Mutating an antibody Fv against an Actinoplanes anti-sigma regulatory factor

The target is the anti-sigma regulatory factor (Ser/Thr protein kinase) from Actinoplanes.

Target sequence: MTPEITRDFTRADLPTLRTEVERFGTAQGLVGVALYRFVAAVHELATNAIRHGGGAGHLHLRHSATGLRCRVTDHGPGFPAPGRDLTPPDRHALNGRGLWYVRNVATSLHITSDRSGTSVTVTMPG

Starting Fv, with VH and VL each numbered sequentially: VH: QVQLQESGPGLVAPSQSLSITCTVSGFSLTRAIINWVRQPPGKGLEWLGMILVNGGTRYNSALKSRLSISKDNSKSQVFLKMNSLHTDDTARYYCARTFGNGLSYWGQGTTLTVSS VL: DIVLTQSPASLSASVGETVTITCRASGNVYERLAWYQQKQGKSPQLLVYYAEFLLDGVPSRFSGSGSGTQYSLKINSLQPEDFGSYYCQHNTNGQTTFGGGTKLEIK

Folding the sequences together gives this model.
């Protein structure tokens, strides 16, 4: 059975969410720097959704064949980007949303964004 | 226990305005996104708009000029106003709370009839 | 604006059958698609969000799938309580739109 986390969150949930994410990473065998990078990356996605996404987001975490997959979606105004599927991500669009750290530590990064919100999906080593 | 309850005038004449109140309990409006959806008798669902946690609003583009959504967090109430009513606005009006990209908790709805 | 077209508009099936309802979008909705069940005289109830995730408490005989412009709701081994209307919904480009519905009736 593949464990996963799914939940909505607001700014008030961030401390609890960080604890849940750390427990998830530990349960999947992450330790040391790998665990800290994973927790930091998910936290950056969550704070990005709060700051730029209208004050709320939705988190989905799971372990998959290719690593730890994290999706954060929000309901904010989105950001302009060339085409709706960013592969690879536009560097200026990522810098404008503060996703630099996540891009540098994730194995893969996929973003969709429009006026209904932004969805950021990452795969982390694990 | 999460609950949403709509209240409104029931019957309104054409060209008048509608005001419907959604009263919520079991959660705080400072942590929730609330949507308005209507359903004409025997027909499908039509999204009207939403109010975000931070108070930002979005509206159905076809109805935007006639709609206003606001809330009072301290009273646990969300308000829908619709101007220039037509008989086509006859429907059951729901408020519903967002979960993910869907609407997980709905009120029972309140019926509005627009009739001369 | 993106239009959702549900197929079929109505469907008759027996208890124990497996059925599939489809939702076709006029443009890419990027898996921002939800499914609802509505029984006569009741409020809609969310089944699936983000195309594939079951809301807690929804029976595992329901499943959602799809990407891009084509999405499906599958109901394995229909139960008496599954008859009613089903709607898909997207939220892209600042709009939320429902499909026209599929009425699932007992055969």

Every structure and binding outcome here is a computational prediction, not a measurement.

Step 1. Problem: Is VH Phe99→Gly predicted to improve binding to the target? Solution: No, it is a large regression. In the starting design, this CDR-H3 ring rests against target Asp8 and His58. With glycine there, the Fv cannot be placed on the target with any confidence, so there are no new contacts to read. Removing the ring probably costs packing and also loosens the loop. The starting design remains the current lead.

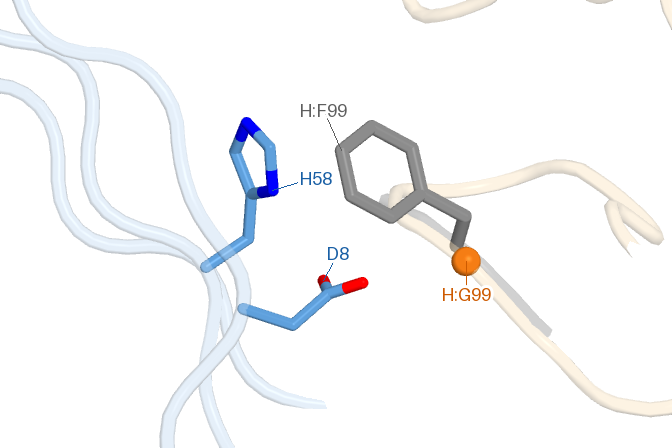
VH Phe99→Gly beside target Asp8 and His58, with the old side chain in gray, the new residue in orange and target residues in blue. Only one of the repeated predictions is pictured each time, with dashes for its possible hydrogen bonds; the text goes by what most predictions agree on, which may be fewer bonds.

Step 2. Problem: If the binder carried VL Arg32→His, would its predicted binding get stronger? Solution: No, it would weaken instead. The CDR-L1 arginine only grazes target Asp74, Ser116 and Gly117, and histidine makes equally faint contact with target Arg71, Thr112 and Ser119. New packing of VH Met50 against target His75 does not compensate. Such light contacts explain little, though a long, positive side chain may suit the acidic groups nearby. Arginine stays.

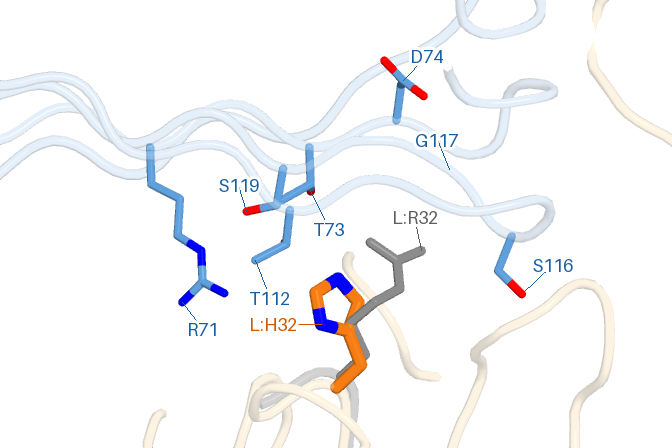
VL Arg32→His among target Arg71, Asp74, Thr112, Ser116, Gly117 and Ser119.

Step 3. Problem: Does VH Phe99→Tyr/VL Tyr49→Trp improve complementarity at the interface? Solution: No, modelled binding is essentially unchanged. The ring at VH 99 keeps target His58 but trades target Asp8 for Thr6. The larger framework ring at VL 49 spreads from target His58 to cover Thr6 and His60 too. VH Arg31 gains a hydrogen bond to target Thr10, VH Thr98 settles against target His75, and a backbone hydrogen bond from VH Gly100 moves from target Asp8 to His58. The rearrangement brings no net benefit, and neither mutation is kept.

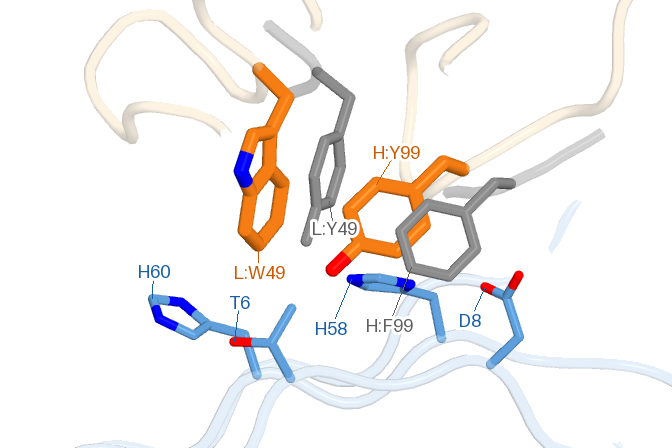
VH Phe99→Tyr/VL Tyr49→Trp with target Thr6, Asp8, His58 and His60.

Step 4. Problem: Is predicted binding impaired by VH Val53→Asn? Solution: Yes, it is impaired. The CDR-H2 valine brushes target Thr10, Gly54, Gly55 and Ala56. Asparagine hydrogen-bonds to the backbone of target Gly55, and neighbouring VH Asn54 to that of target Gly54, but VH Phe99 loses its packing against target Asp8. Polar groups must give up water to bond with each other, so the new bonds may earn too little to cover that loss. Valine stays.

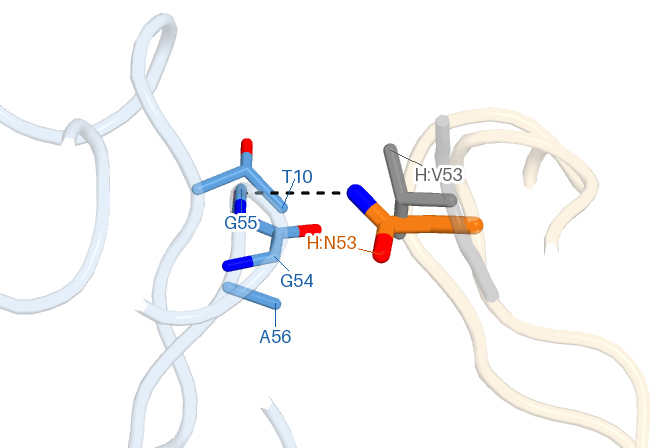
VH Val53→Asn near target Thr10, Gly54, Gly55 and Ala56.

Step 5. Problem: If the VL Thr92→Arg variant were made, would it lose grip on the target? Solution: No, its predicted grip stays about the same. The CDR-L3 threonine uses its backbone to hydrogen-bond to target Ser116. Arginine gives up that bond, lies against target Asp114 and forms a salt bridge with it. The exchange appears roughly even, and the current lead stands.

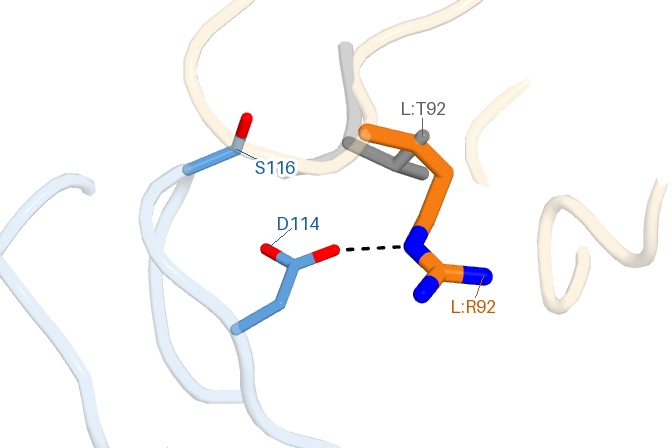
VL Thr92→Arg with target Asp114 and Ser116.

Step 6. Problem: Does VH Thr98→Ile represent an improvement in computed binding? Solution: Yes, an improvement. Threonine at this CDR-H3 position hardly reaches target Asp8 and His75, whereas isoleucine packs against that histidine. Both side chains branch at the beta carbon, but isoleucine is longer and nonpolar, so it plausibly covers the imidazole ring while preserving the shape of the loop. This variant becomes the current lead.

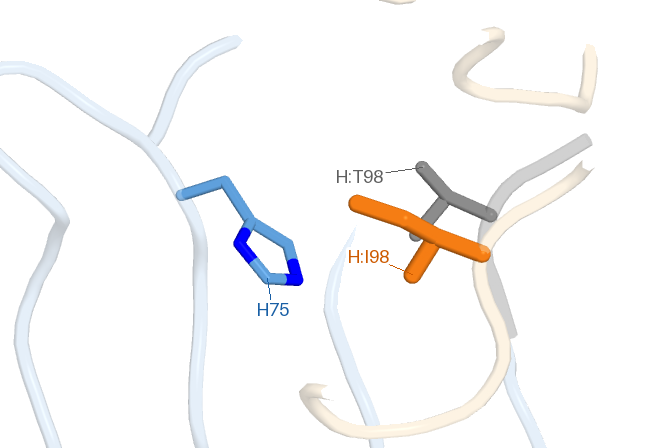
VH Thr98→Ile beside target His75.

Step 7. Problem: If the binder carried VL Arg32→Lys/VL Tyr50→Glu, would its binding get stronger? Solution: No, it is expected to stay about the same. In the current lead, VL Arg32 forms a salt bridge with target Asp114 and bonds to the backbone of target Gly117, while lysine merely skims target Thr112 and Ser119. In CDR-L2, glutamate replaces the tyrosine's packing against target His58 and Thr73 with a salt bridge to target Arg71 and a hydrogen bond to target Thr73. VL Tyr49 also gains a hydrogen bond to target His58. Gains and losses may cancel, and the pair is set aside.

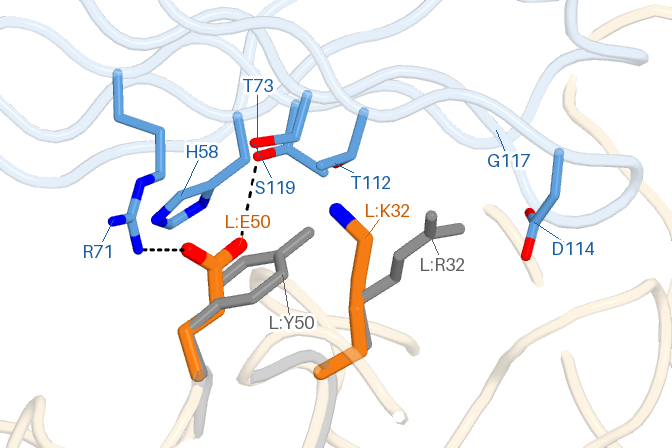
VL Arg32→Lys/VL Tyr50→Glu among target His58, Arg71, Thr73, Thr112, Asp114 and Gly117.

Step 8. Problem: Does VL Phe53→Ile improve the fit at the interface? Solution: Yes, predicted binding improves. Both residues sit against target His60 from CDR-L2, so the contacts alone do not explain the gain. A smaller, branched hydrophobic group may simply fit there more easily than a rigid ring. The mutation joins VH Ile98 in the current lead.

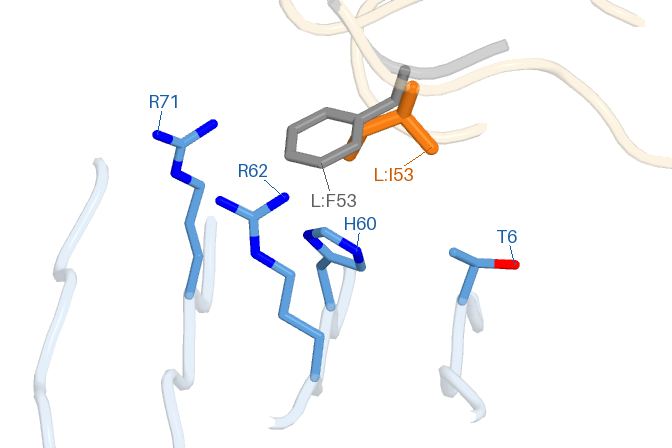
VL Phe53→Ile with target Thr6, His60, Arg62 and Arg71.

Step 9. Problem: Is binding impaired by VH Phe99→His/VL Tyr50→Leu? Solution: Not at all; it is predicted to be enhanced. VH Phe99 lies against target Thr6, Asp8 and His58, whereas histidine concentrates on the aspartate, both packing against it and hydrogen-bonding to it. VL Leu50 loses the tyrosine's hydrogen bond and packing with target Thr73, keeping only light contact there and with target His58 and Arg71. Elsewhere, VL Arg32 gains a bond to the backbone of target Asp74, and the VH Gly100 backbone loses one to target His58. A polar ring facing a carboxylate is a plausible benefit, but neither mutation is tested alone, so the credit belongs to the pair. Both enter the current lead.

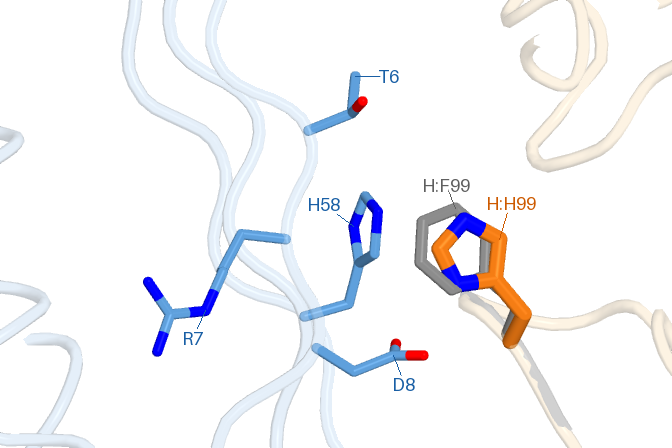
VH Phe99→His with target Thr6, Arg7, Asp8 and His58.

Step 10. Problem: Would a VL Thr92→Lys variant lose its hold on the target? Solution: No, its modelled hold is much the same. Lysine retains the backbone hydrogen bond to target Ser116 and adds packing and a salt bridge with target Asp114. As with arginine in step 5, pairing with this aspartate brings no advantage, perhaps because desolvating and ordering a long, charged side chain uses up the gain. Threonine stays.

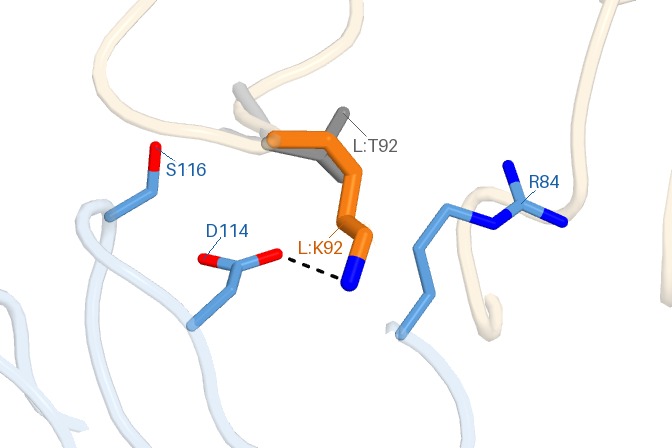
VL Thr92→Lys near target Arg84, Asp114 and Ser116.

Step 11. Problem: Does VH Val53→Ala represent an improvement in predicted binding? Solution: No, a regression. Valine's light touch on target Thr10 and Gly54 to Ala56 gives way to no lasting contact at all. Since both a smaller residue and a polar one fare worse, valine's nonpolar bulk or its effect on loop shape probably matters more than its faint contacts suggest. The current lead keeps it.

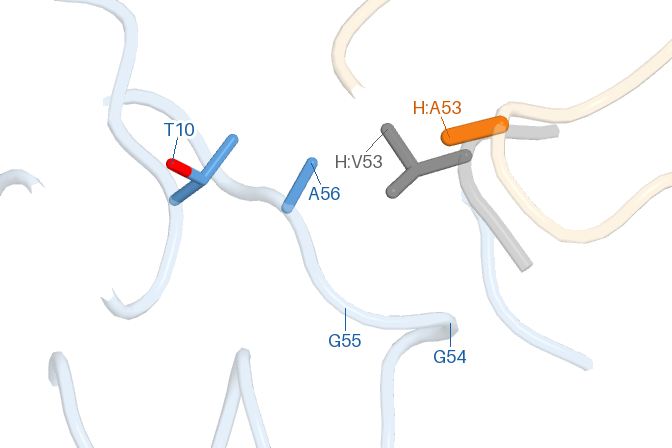
VH Val53→Ala beside target Thr10, Gly54, Gly55 and Ala56.

Step 12. Problem: If the binder carried VL Asn93→Glu, would it bind more strongly? Solution: No, computed binding stays about the same. The backbone at this CDR-L3 position bonds to target Asp114, Arg115 and Ser116 with either side chain. Glutamate adds a salt bridge to target Arg115 but brings its negative charge close to target Asp114, and VL Thr92 loses its backbone bond to target Ser116. These costs seem to offset the attraction, and the mutation is dropped.

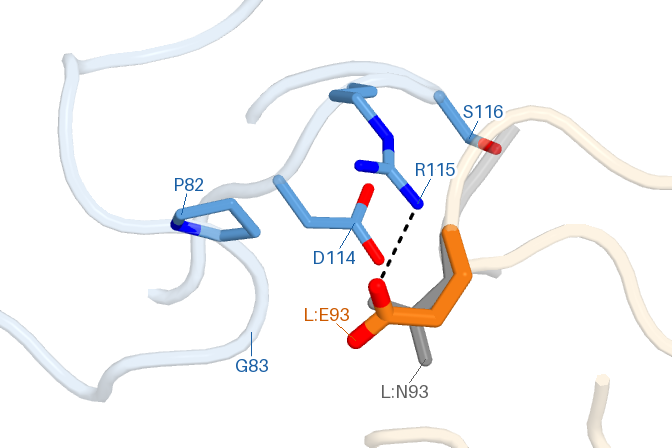
VL Asn93→Glu with target Asp114, Arg115 and Ser116.

Step 13. Problem: Does VH Arg31→His improve complementarity with the target? Solution: No, predicted binding hardly changes. Histidine preserves this CDR-H1 position's packing against target Thr10 but loses the salt bridge to target Asp13. That suggests the bridge contributes little, as is common for ion pairs that water can reach. The current lead retains arginine.

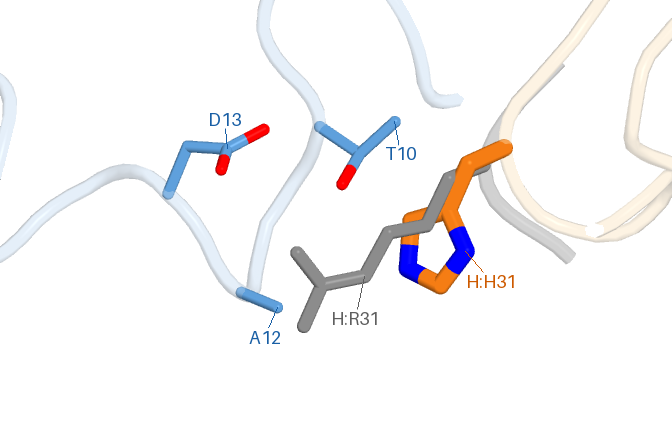
VH Arg31→His near target Thr10, Ala12 and Asp13.

Step 14. Problem: Is binding impaired by VL Glu52→Asp? Solution: No, it is predicted to be preserved. The CDR-L2 glutamate forms salt bridges with target Arg62, Arg69 and Arg71, of which the shorter aspartate reaches only the last. A negative charge near this basic patch may matter more than the exact pairings, although no neutral residue tests the idea. Glutamate stays.

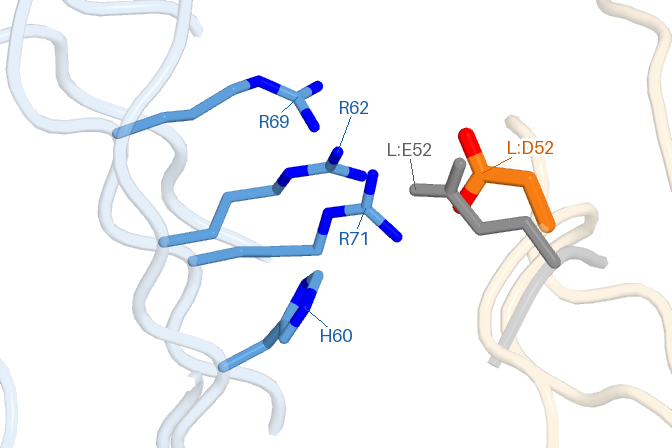
VL Glu52→Asp with target His60, Arg62, Arg69 and Arg71.

Step 15. Problem: If the VL Tyr30→His/VL Tyr49→Ile variant were made, would its grip loosen? Solution: No, its expected grip is about the same. In CDR-L1, histidine keeps the packing against target Thr112, loses target Leu86 and bonds through its backbone to target Arg71. VL Ile49 still rests on target His58 but cannot make the tyrosine's hydrogen bond to it, while VL Asn93 gains packing against target Asp114. The smaller side chains seem to be tolerated together, but neither is carried forward.

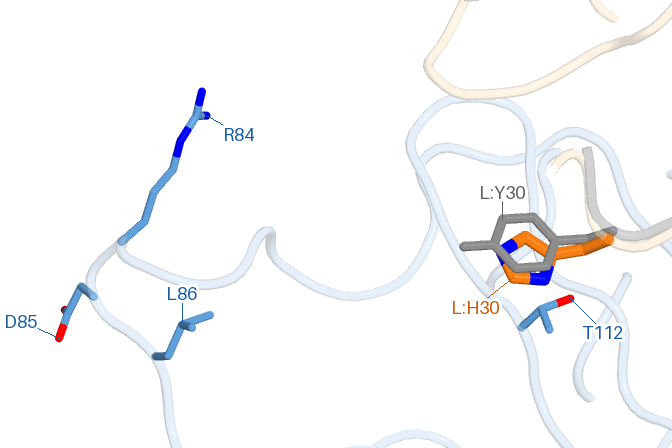
VL Tyr30→His beside target Arg84, Asp85, Leu86 and Thr112.

Step 16. Problem: Is VH Gly100→Leu/VL Glu52→Asp an improvement in modelled binding? Solution: No, it is a large regression. In the current lead, the VH Gly100 backbone in CDR-H3 hydrogen-bonds to target Asp8 and His75, and VL Glu52 pairs with the target's arginine patch. The variant yields no reliable binding arrangement. Because VL Glu52→Asp alone is neutral in step 14, the leucine is the likely cause, perhaps because a backbone this close to the target leaves no room for a side chain. The pair is discarded.

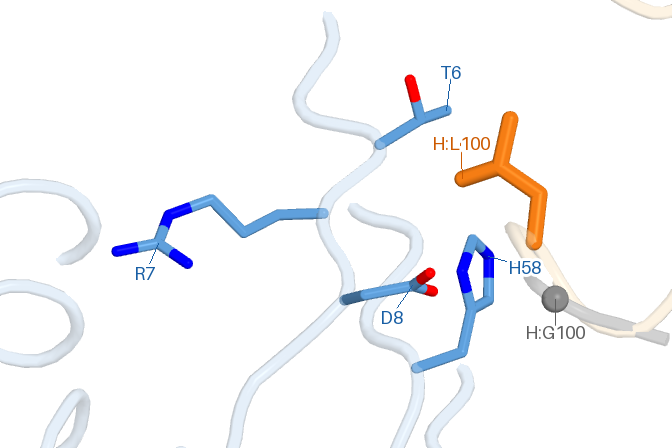
VH Gly100→Leu with target Thr6, Arg7, Asp8 and His58.

Step 17. Problem: If the binder carried VH Gly100→Asp/VL Leu50→Pro, would its binding get stronger? Solution: No, it is predicted to weaken greatly. Aspartate packs against target His58, but it loses glycine's backbone bonds to target Asp8 and His75 and puts a like charge beside target Asp8. Proline gives up leucine's slight contacts with target His58, Arg71 and Thr73. Farther off, VH His99 stops packing against target Asp8, VL Tyr30 against target Thr112, and VL Arg32 loses its bond to target Asp74. New contacts from VH Leu52, Asn54 and Asn101 to target His75, Gly54 and His58, respectively, do not make up for this. Replacing the glycine is again suspect, though proline may also distort CDR-L2, and the two effects cannot be separated. Neither mutation is kept.

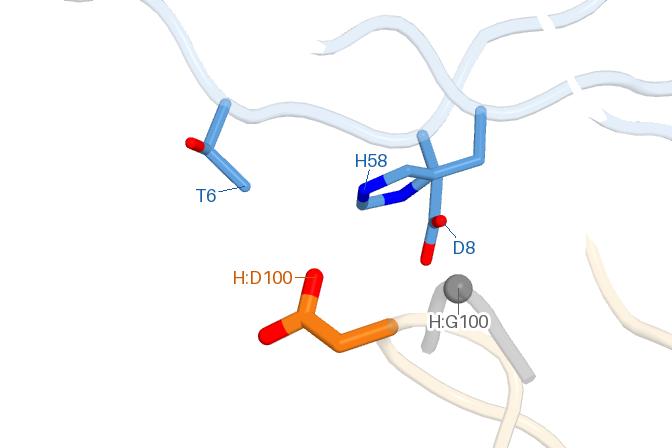
VH Gly100→Asp near target Thr6, Asp8 and His58.

The best design overall is the lead from step 9, which carries VH Thr98→Ile/VH Phe99→His/VL Tyr50→Leu/VL Phe53→Ile. It is predicted to bind far better than the starting Fv, and its interface is modelled with confidence.

Final sequence: VH: QVQLQESGPGLVAPSQSLSITCTVSGFSLTRAIINWVRQPPGKGLEWLGMILVNGGTRYNSALKSRLSISKDNSKSQVFLKMNSLHTDDTARYYCARIHGNGLSYWGQGTTLTVSS VL: DIVLTQSPASLSASVGETVTITCRASGNVYERLAWYQQKQGKSPQLLVYLAEILLDGVPSRFSGSGSGTQYSLKINSLQPEDFGSYYCQHNTNGQTTFGGGTKLEIK

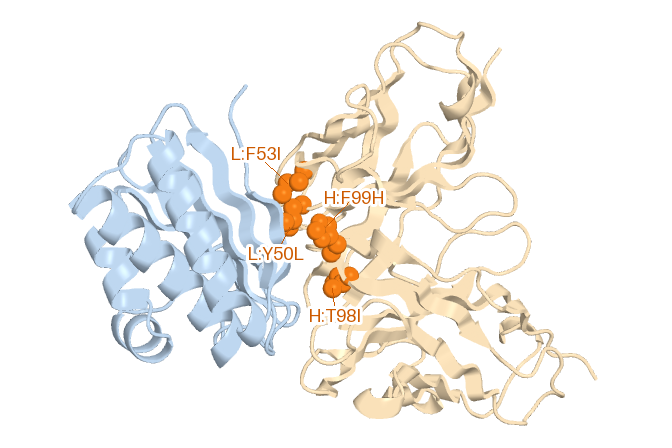
The whole final complex, with the target in pale blue, the binder in pale orange and the side chains that differ from the start as orange spheres.

What, then, does this target want from a binder? The predictions favor a CDR-H3 fitted closely to target Asp8 and His75, with nonpolar isoleucine at VH 98, a ring at VH 99 and glycine at VH 100. The best combination tried pairs a hydrogen-bonding histidine at VH 99 with leucine at VL 50. They also favor isoleucine at VL 53 against target His60, valine at VH 53 and a long, positive side chain at VL 32.

Around these positions, the modelled interface is carried by VH Ile33 against target His75, VH Arg58 bonding to the target backbone, and the backbone of VL 92 to 94 bonding along target Asp114 to Ser116. VL 52 offers an acid to the target's arginine patch, while VH 31, VL 30 and VL 49 supply packing and accept more than one side chain.

The predictions argue against stripping the ring from VH 99, adding bulk or negative charge at VH 100, making VH 53 smaller or polar, and placing histidine at VL 32, and they leave proline at VL 50 under suspicion. Extra salt bridges to target Asp114 or Arg115 bring no predicted gain, so a well-fitting side chain appears to be worth more here than an added charge.